Shaping a minibinder against a DUF3168 domain-containing protein

The surface that the binder covers on this DUF3168 domain-containing protein is a stretch of β-sheet bearing aromatic, aliphatic and basic side chains, bordered by loops, one of them rich in proline. A helical minibinder of 63 residues lays its first helix across it. Every gain, loss or lack of change described here is estimated by computation rather than measured, as is every structure.

Target sequence: MAVGLQKLVRRALLSRLKADAALTALVPAASINPPGAPAWPFIVLRAPVTQRLKAACVNGGQGSWDVHAFAGPRLSGGAVVETAEDHAGSIGAAIETALADNWLALPAGSRARIRLSDIRLLTDGDPDHYHWFCQCNWRVLSA

Starting binder: RKPSMFSAYFYFLLARLEDGDVDPEDILEIIPKIMREMPPEDREEFRARAEEILEEYEEERRR

The predicted pose of the binder on its target:
Amino acid sequence: MAVGLQKLVRRALLSRLKADAALTALVPAASINPPGAPAWPFIVLRAPVTQRLKAACVNGGQGSWDVHAFAGPRLSGGAVVETAEDHAGSIGAAIETALADNWLALPAGSRARIRLSDIRLLTDGDPDHYHWFCQCNWRVLSA
Amino acid sequence: RKPSMFSAYFYFLLARLEDGDVDPEDILEIIPKIMREMPPEDREEFRARAEEILEEYEEERRR
Repeated sequence: MAVGLQKLVRRALLSRLKADAALTALVPAASINPPGAPAWPFIVLRAPVTQRLKAACVNGGQGSWDVHAFAGPRLSGGAVVETAEDHAGSIGAAIETALADNWLALPAGSRARIRLSDIRLLTDGDPDHYHWFCQCNWRVLSA
Repeated sequence: RKPSMFSAYFYFLLARLEDGDVDPEDILEIIPKIMREMPPEDREEFRARAEEILEEYEEERRR
């Protein structure tokens, strides 16, 4: 019944992203880890590669979350104002800024040290759909 | 060929399952809504692959 640190960190990361004004101007808070069929653009957090359906137990108080943002072209007044590539890049920059404070508050006065790595902007040759990715590495320190 | 769109939705479905916020049965209600957002010719392939993801998730959960 205990909620592991991996899940607490995920909740804290999502809360920080949903609270960031610059990011939510680009990706509405409802499209950050959306509960139902997502509208584009949207952001999801995924567990690291090891076991997709077996959430990693916290191992010595450290781990990671993969951050994914997906975007098509950006429209303003019915006109394309950014390509999907530039749109996804703008969202990624906003994520980097939202997570620039390396300390992530957790319940009960705890906090995690976070660090972004492996930042990539990806496509599979579809110019209308781009994928921004990074790892968010975390380590829990004593309160 | 649309691997980026499919990949985005598969990442979404997996994220929902990993979070535990949505039962696999509730995912069955989401899949048709996603299918309506894609070209008709892609819908059956998406549905089949999404159902495979759900089946793999349920097998792992039964462990």

Each mutant is made from the best design so far, called the reference, and compared with it. Mutations and numbered positions refer to the binder; residues with three-letter names are the target's unless assigned to the binder.

1. What happens when L14A and E18D shorten two side chains around the target's Arg46? The leucine rests against it, while the glutamate forms a salt bridge with it and also reaches Ala47 and Arg52. The pair is predicted to weaken binding. Aspartate keeps the bridge and alanine still touches Arg46, but the Arg52 contact goes, and the binder's Tyr11 loses Arg46. Thinner packing around this arginine may be responsible.

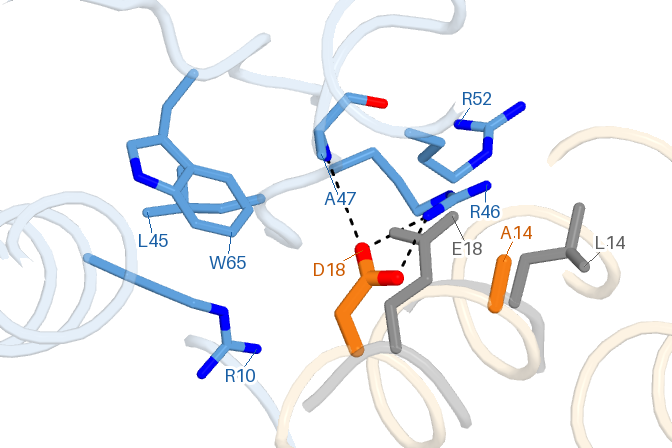
L14A and E18D near Arg46, Ala47 and Arg52, with old side chains gray, new ones orange and target residues blue. Throughout, dashed lines are the polar contacts of just the one model drawn; the text counts only contacts that most of the models share.

2. How does the binder take Y9Q with E56L? The tyrosine lies against Pro38 and Trp40 and hydrogen-bonds to the latter; the glutamate has no steady partner. Predicted binding weakens greatly, and the mutant cannot be placed reliably on the target. Loss of the aromatic ring is the likelier cause, though the mutations are not separated.

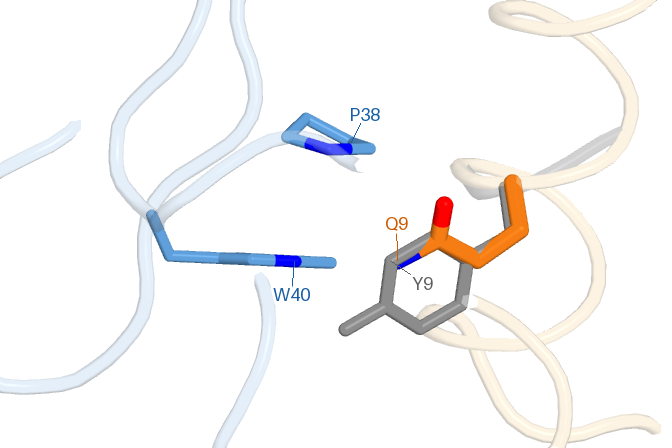
Y9Q beside the target's Pro38 and Trp40.

3. What about R1S, A15S and E37R, where only the alanine has a steady contact, with Val44? This combination is predicted to strengthen binding and becomes the reference. The serine at position 15 adds a hydrogen bond to the Leu45 backbone, and the new arginine bonds to the backbones of Ala37 and Pro38. Satisfying exposed backbone groups plausibly helps, but no single mutation can take the credit.

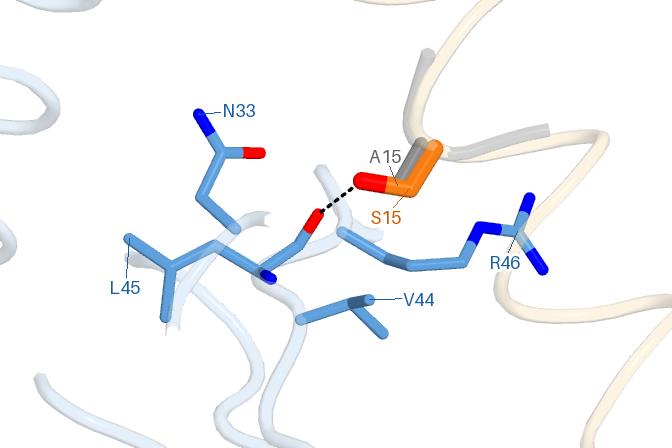
A15S among the target's Asn33, Val44, Leu45 and Arg46.

4. What follows from A8E, Y9F and F12Y? The alanine sits against Trp40, Phe42 and Phe70, the tyrosine against Pro38 and Trp40, and the phenylalanine between the proline-rich loop, Phe42 and Val44. Binding is predicted to weaken sharply, with no dependable arrangement of the complex. Pushing a charge and a hydroxyl into largely nonpolar sites is a likely cost.

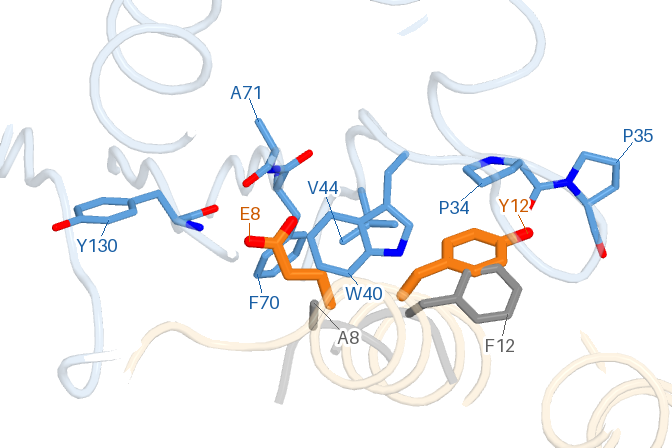
A8E and F12Y laid onto the earlier design's pose, near Pro34, Trp40, Val44 and Phe70.

5. Suppose E18D comes with L14V, again changing two residues that touch Arg46: which way does it go? Predicted binding is about the same, and the reference stays. Valine maintains the contact, while aspartate keeps the salt bridge and bonds to the Ala47 backbone. The binder's Ser15 loses its bond to Leu45, so gain and loss may cancel.

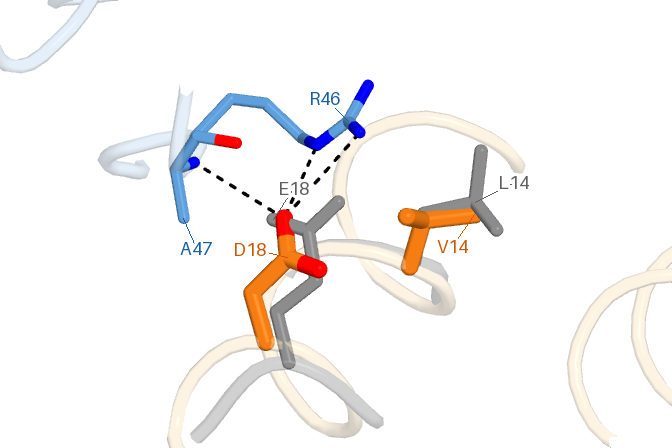
L14V and E18D beside the target's Arg46 and Ala47.

6. What do S4T, A8G and Y9R do together? The serine bonds to the Asp124 backbone and touches Asp126 and His129, while the alanine and tyrosine both meet Trp40. They are predicted to weaken binding greatly. The binder shifts: threonine finds no steady partner, the glycine backbone bonds to Asp124, and arginine pairs with Asp126. These polar contacts apparently cannot replace the original fit on the aromatic patch.

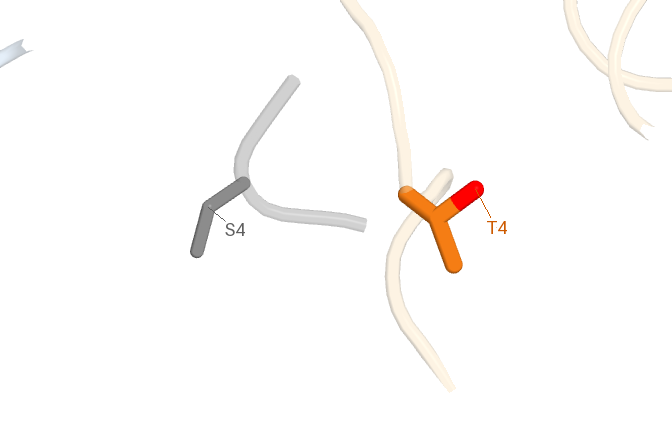
S4T, with the old binder laid onto the new pose and no target residue near enough to draw.

7. Where do S15A, E18D and I30S lead? The serine contacts Val44 and Leu45, the glutamate Arg46, and the isoleucine Gly36 and Ala37. Computed binding is essentially unchanged. The Leu45 bond disappears and position 30 only grazes the loop, but aspartate bonds to Ala47 and the binder's Asp21 gains salt bridges with Lys7 and Arg11, perhaps in compensation.

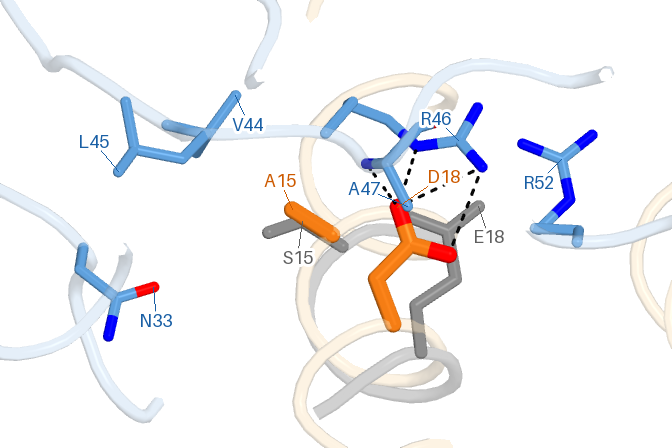
S15A and E18D near the target's Val44, Leu45, Arg46 and Ala47.

8. What should we expect of Y9R, E18P and I34V? The tyrosine meets Pro38 and Trp40, the glutamate Arg46, and the isoleucine Ala37 and Pro38. A large weakening is predicted, and no reliable binding position emerges. Proline removes a salt bridge and may disturb the first helix, while position 9 again loses its ring.

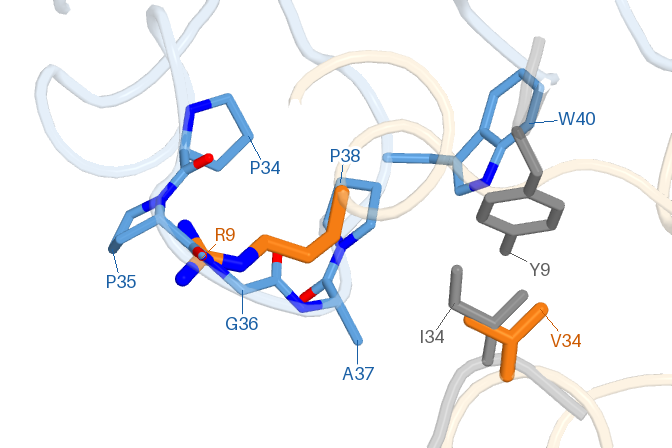
Y9R and I34V laid onto the earlier design's pose, near Ala37, Pro38 and Trp40.

9. How do A8W and L14E fare, replacing the alanine against Trp40, Phe42 and Phe70 and the leucine against Arg46? They are predicted to weaken binding severely, even though glutamate makes a salt bridge with Arg46. Tryptophan touches Trp40, Phe70 and His129 but misses Phe42, suggesting that it is too large to settle where the methyl group sits.

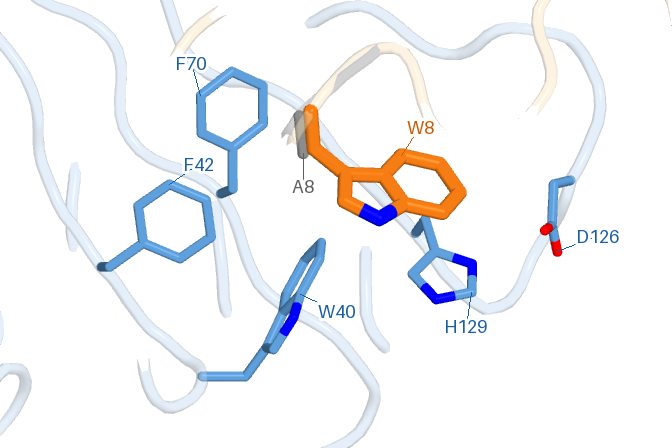
A8W among the target's Trp40, Phe42, Phe70 and His129.

10. What comes of M5S, L14W and I30M, at positions touching His129, Arg46, and Gly36 with Ala37, respectively? Predicted binding weakens. Each new side chain keeps a partner, but position 30 loses Ala37, the binder's Phe12 loses Val44, and its Ile34 loses Pro38. The new shapes may loosen neighboring packing.

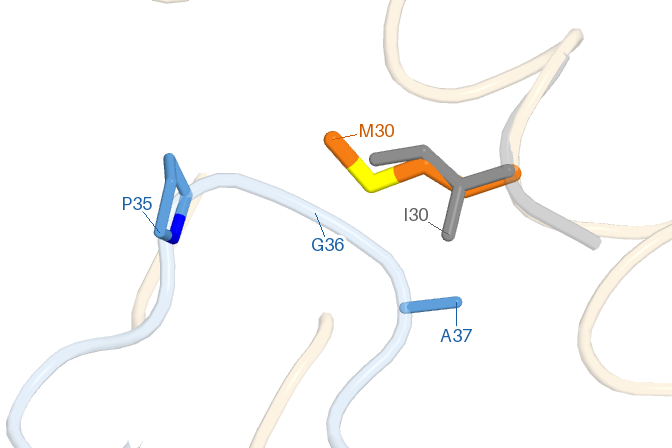
I30M beside the target's Pro35, Gly36 and Ala37.

11. And if E18D is paired with I30L, changing the glutamate on Arg46 and the isoleucine on Gly36 and Ala37? The pair is predicted to strengthen binding, and both are carried into the new reference. Aspartate holds Arg46 and the Ala47 backbone, leucine touches Gly36, and the binder's Ser1 gains a backbone bond to Asp126. The shorter acid seems to fit well, yet earlier mutants containing it show no gain, so its companion probably matters.

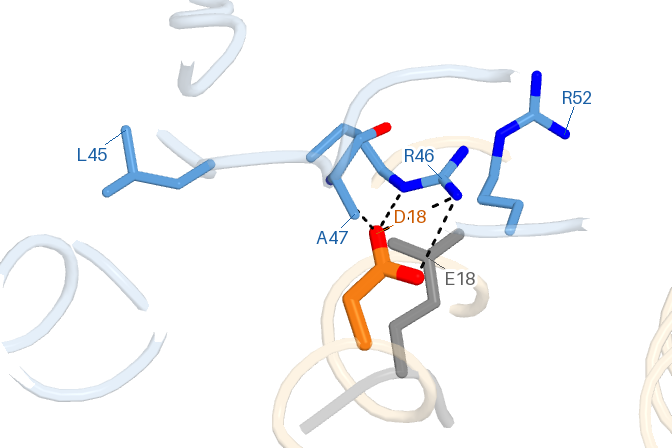
E18D near the target's Leu45, Arg46, Ala47 and Arg52.

12. What is the effect of S4A and M5I? The serine bonds to Asp124 and touches Asp126, and both residues meet His129. Modelled binding holds level, leaving the reference in place. Alanine loses the bond but keeps Asp126, isoleucine keeps His129, and new hydrogen bonds from the binder's Ser1 may make up the difference.

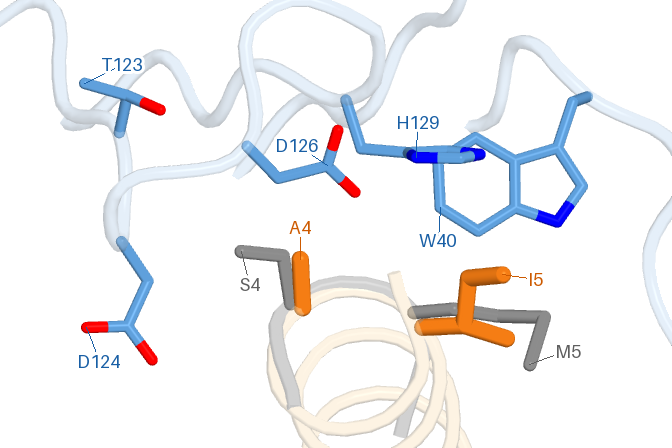
S4A and M5I near the target's Asp124, Asp126 and His129.

13. What if A8G and L14A trim the residues lying on the aromatic patch and on Arg46? This is predicted to weaken binding. Alanine still reaches Arg46, but glycine scarcely meets Trp40, Phe42 or Phe70. The missing methyl and glycine's poor helix propensity could both contribute, as could L14A, which also appears in the first mutant.

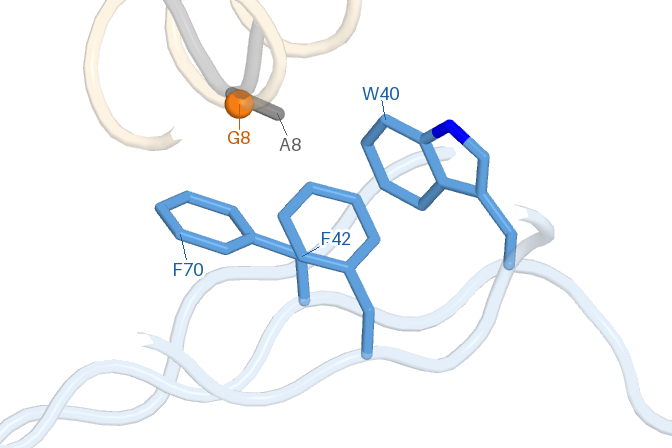
A8G facing the target's Trp40, Phe42 and Phe70.

14. How does the interface respond to Y9N and Y11F? The first tyrosine contacts Pro38 and Trp40, the second Arg46, His68, Phe70 and His131. Predicted binding falls steeply. Asparagine makes no lasting contact, whereas phenylalanine retains every partner except Arg46, which points toward position 9 as the larger loss.

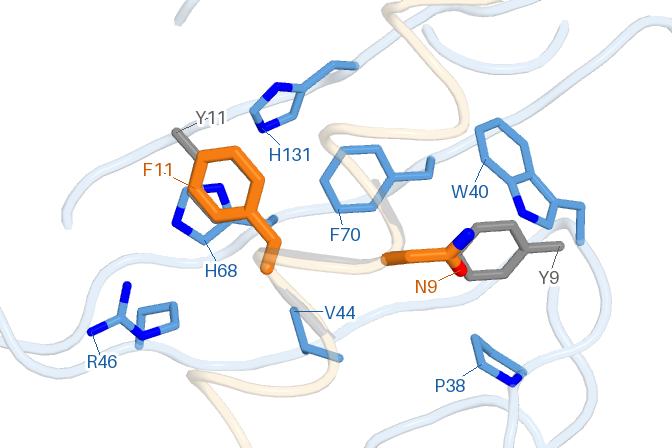
Y9N and Y11F with the target's Pro38, Trp40, Arg46, His68 and Phe70.

15. What about S4A with K33Q and E51L? The serine bonds to Asp124, the lysine only brushes Ala37, and the glutamate has no steady partner. Binding is predicted to stay much the same. Alanine rests on Asp126 and His129 and the other two remain peripheral, so the serine's hydroxyl again looks dispensable.

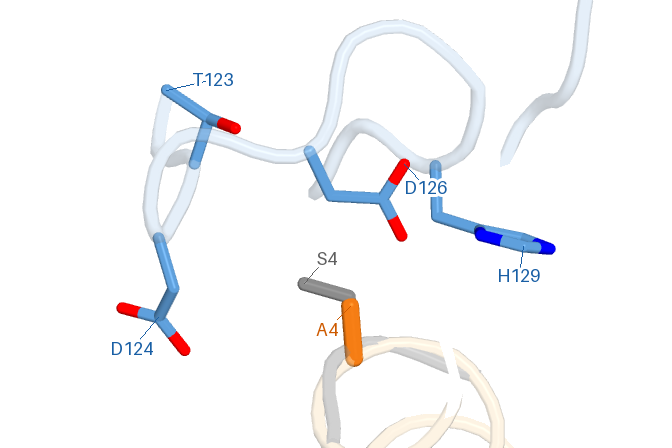
S4A beside the target's Thr123, Asp124, Asp126 and His129.

16. Where do A8L and L14M take us, keeping nonpolar residues at the sites facing the aromatic patch and Arg46? They are predicted to weaken binding greatly, leaving no trustworthy model of the complex. Methionine is a mild substitute for leucine, so crowding at position 8 is the more plausible explanation.

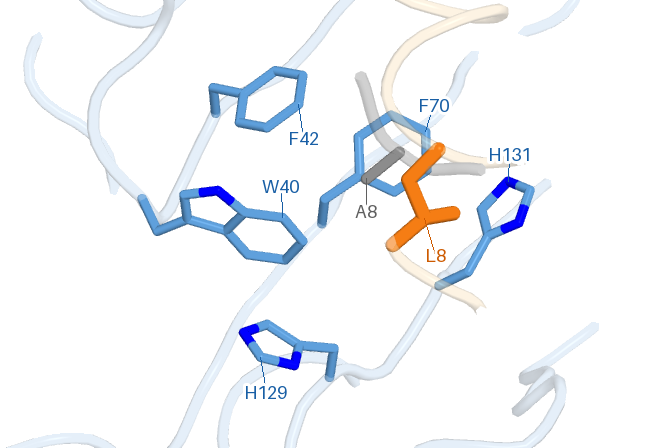
A8L with the target's Trp40, Phe42, Phe70 and His129.

17. What happens with P3E, Y9F and R61E? The tyrosine lies on Pro38 and bonds to Trp40, while the proline and arginine merely skim Asp124 and Lys54. Little change in binding is predicted, and the reference stands. Both glutamates stay marginal, and phenylalanine preserves the packing on Pro38 and Trp40. The ring therefore seems to matter more than its hydroxyl.

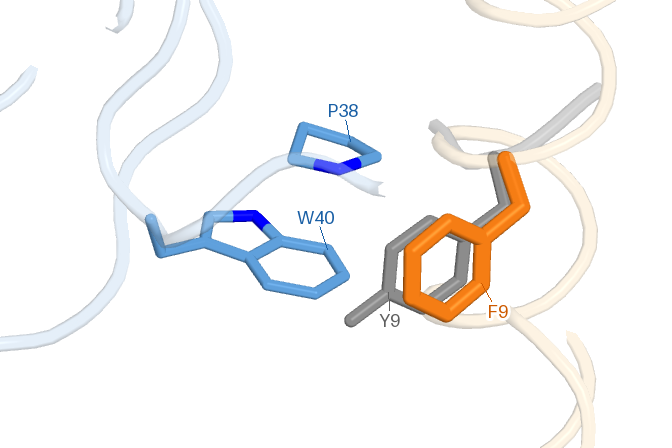
Y9F beside the target's Pro38 and Trp40.

18. How do Y11N and D19R play out, replacing the tyrosine across Arg46, His68, Phe70 and His131 and the aspartate paired with Arg10? Predicted binding is far weaker, and the binder's placement becomes uncertain. Asparagine probably cannot cover the ring's surface, and arginine would face a like charge; either could be costly.

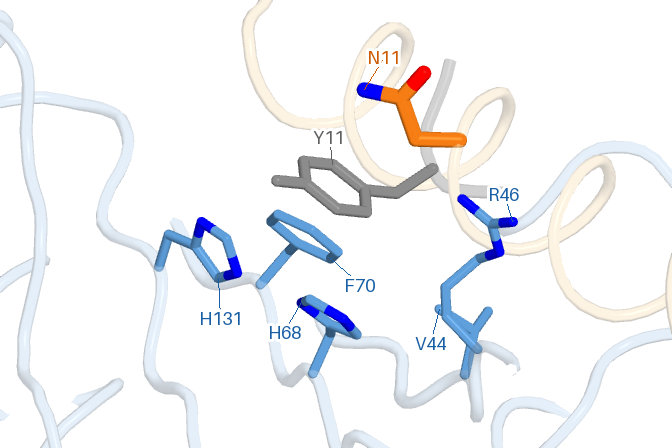
Y11N laid onto the earlier design's pose, near Arg46, His68, Phe70 and His131.

19. What results from S1G, F12L and L14F? The serine contacts Asp126, the phenylalanine spans the proline-rich loop, Phe42 and Val44, and the leucine meets Arg46. Together they are predicted to weaken binding greatly. Position 14 keeps Arg46, but glycine loses Asp126 and the new leucine reaches only Pro34 and Pro38. It is probably too small to join loop and sheet.

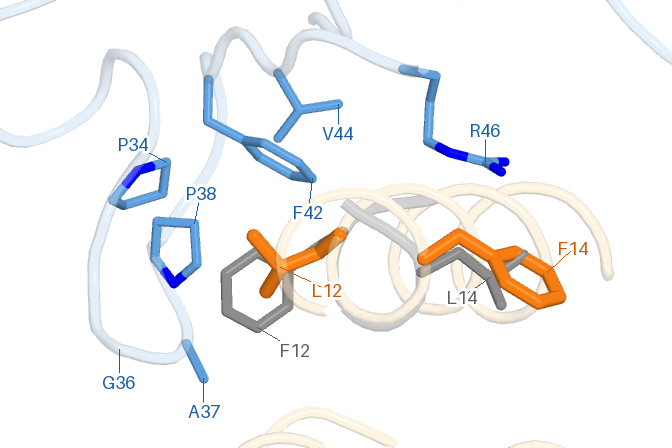
F12L and L14F near the target's Pro34, Pro38, Phe42, Val44 and Arg46.

The best design is mutant 11, which carries R1S, A15S, E18D, I30L and E37R and is predicted to bind far more strongly than the starting binder.

Final binder: SKPSMFSAYFYFLLSRLDDGDVDPEDILELIPKIMRRMPPEDREEFRARAEEILEEYEEERRR

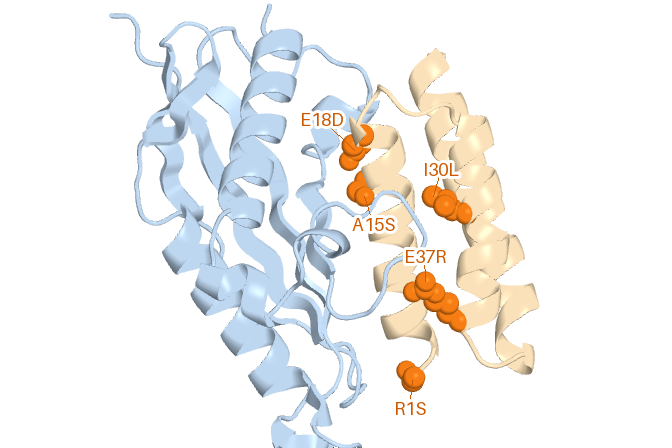
The final complex, with the target pale blue, the binder pale orange and side chains that differ from the start as orange spheres.

What, then, does this target want? The predictions favor a helix with alanine at position 8, fitted against Trp40, Phe42 and Phe70, and aromatic rings around it: tyrosine or phenylalanine at 9 for Pro38 and Trp40, tyrosine at 11 over His68, Phe70 and His131, and phenylalanine at 12 between loop and sheet. Because the mutations come in groups, these preferences are inferences.

Around that core, the predictions favor a medium aliphatic residue at 14 and acids at 18 and 19, facing Arg46 and Arg10. The best design also has serine at 15 on Val44, nonpolar residues at 30 and 34 along the proline-rich loop, and arginine at 37 bonding to that loop's backbone. Positions 4 and 5 allow some variation. The changes to avoid are bulk, charge or glycine at 8, loss of a ring at 9, 11 or 12, proline at 18, and a positive charge at 19.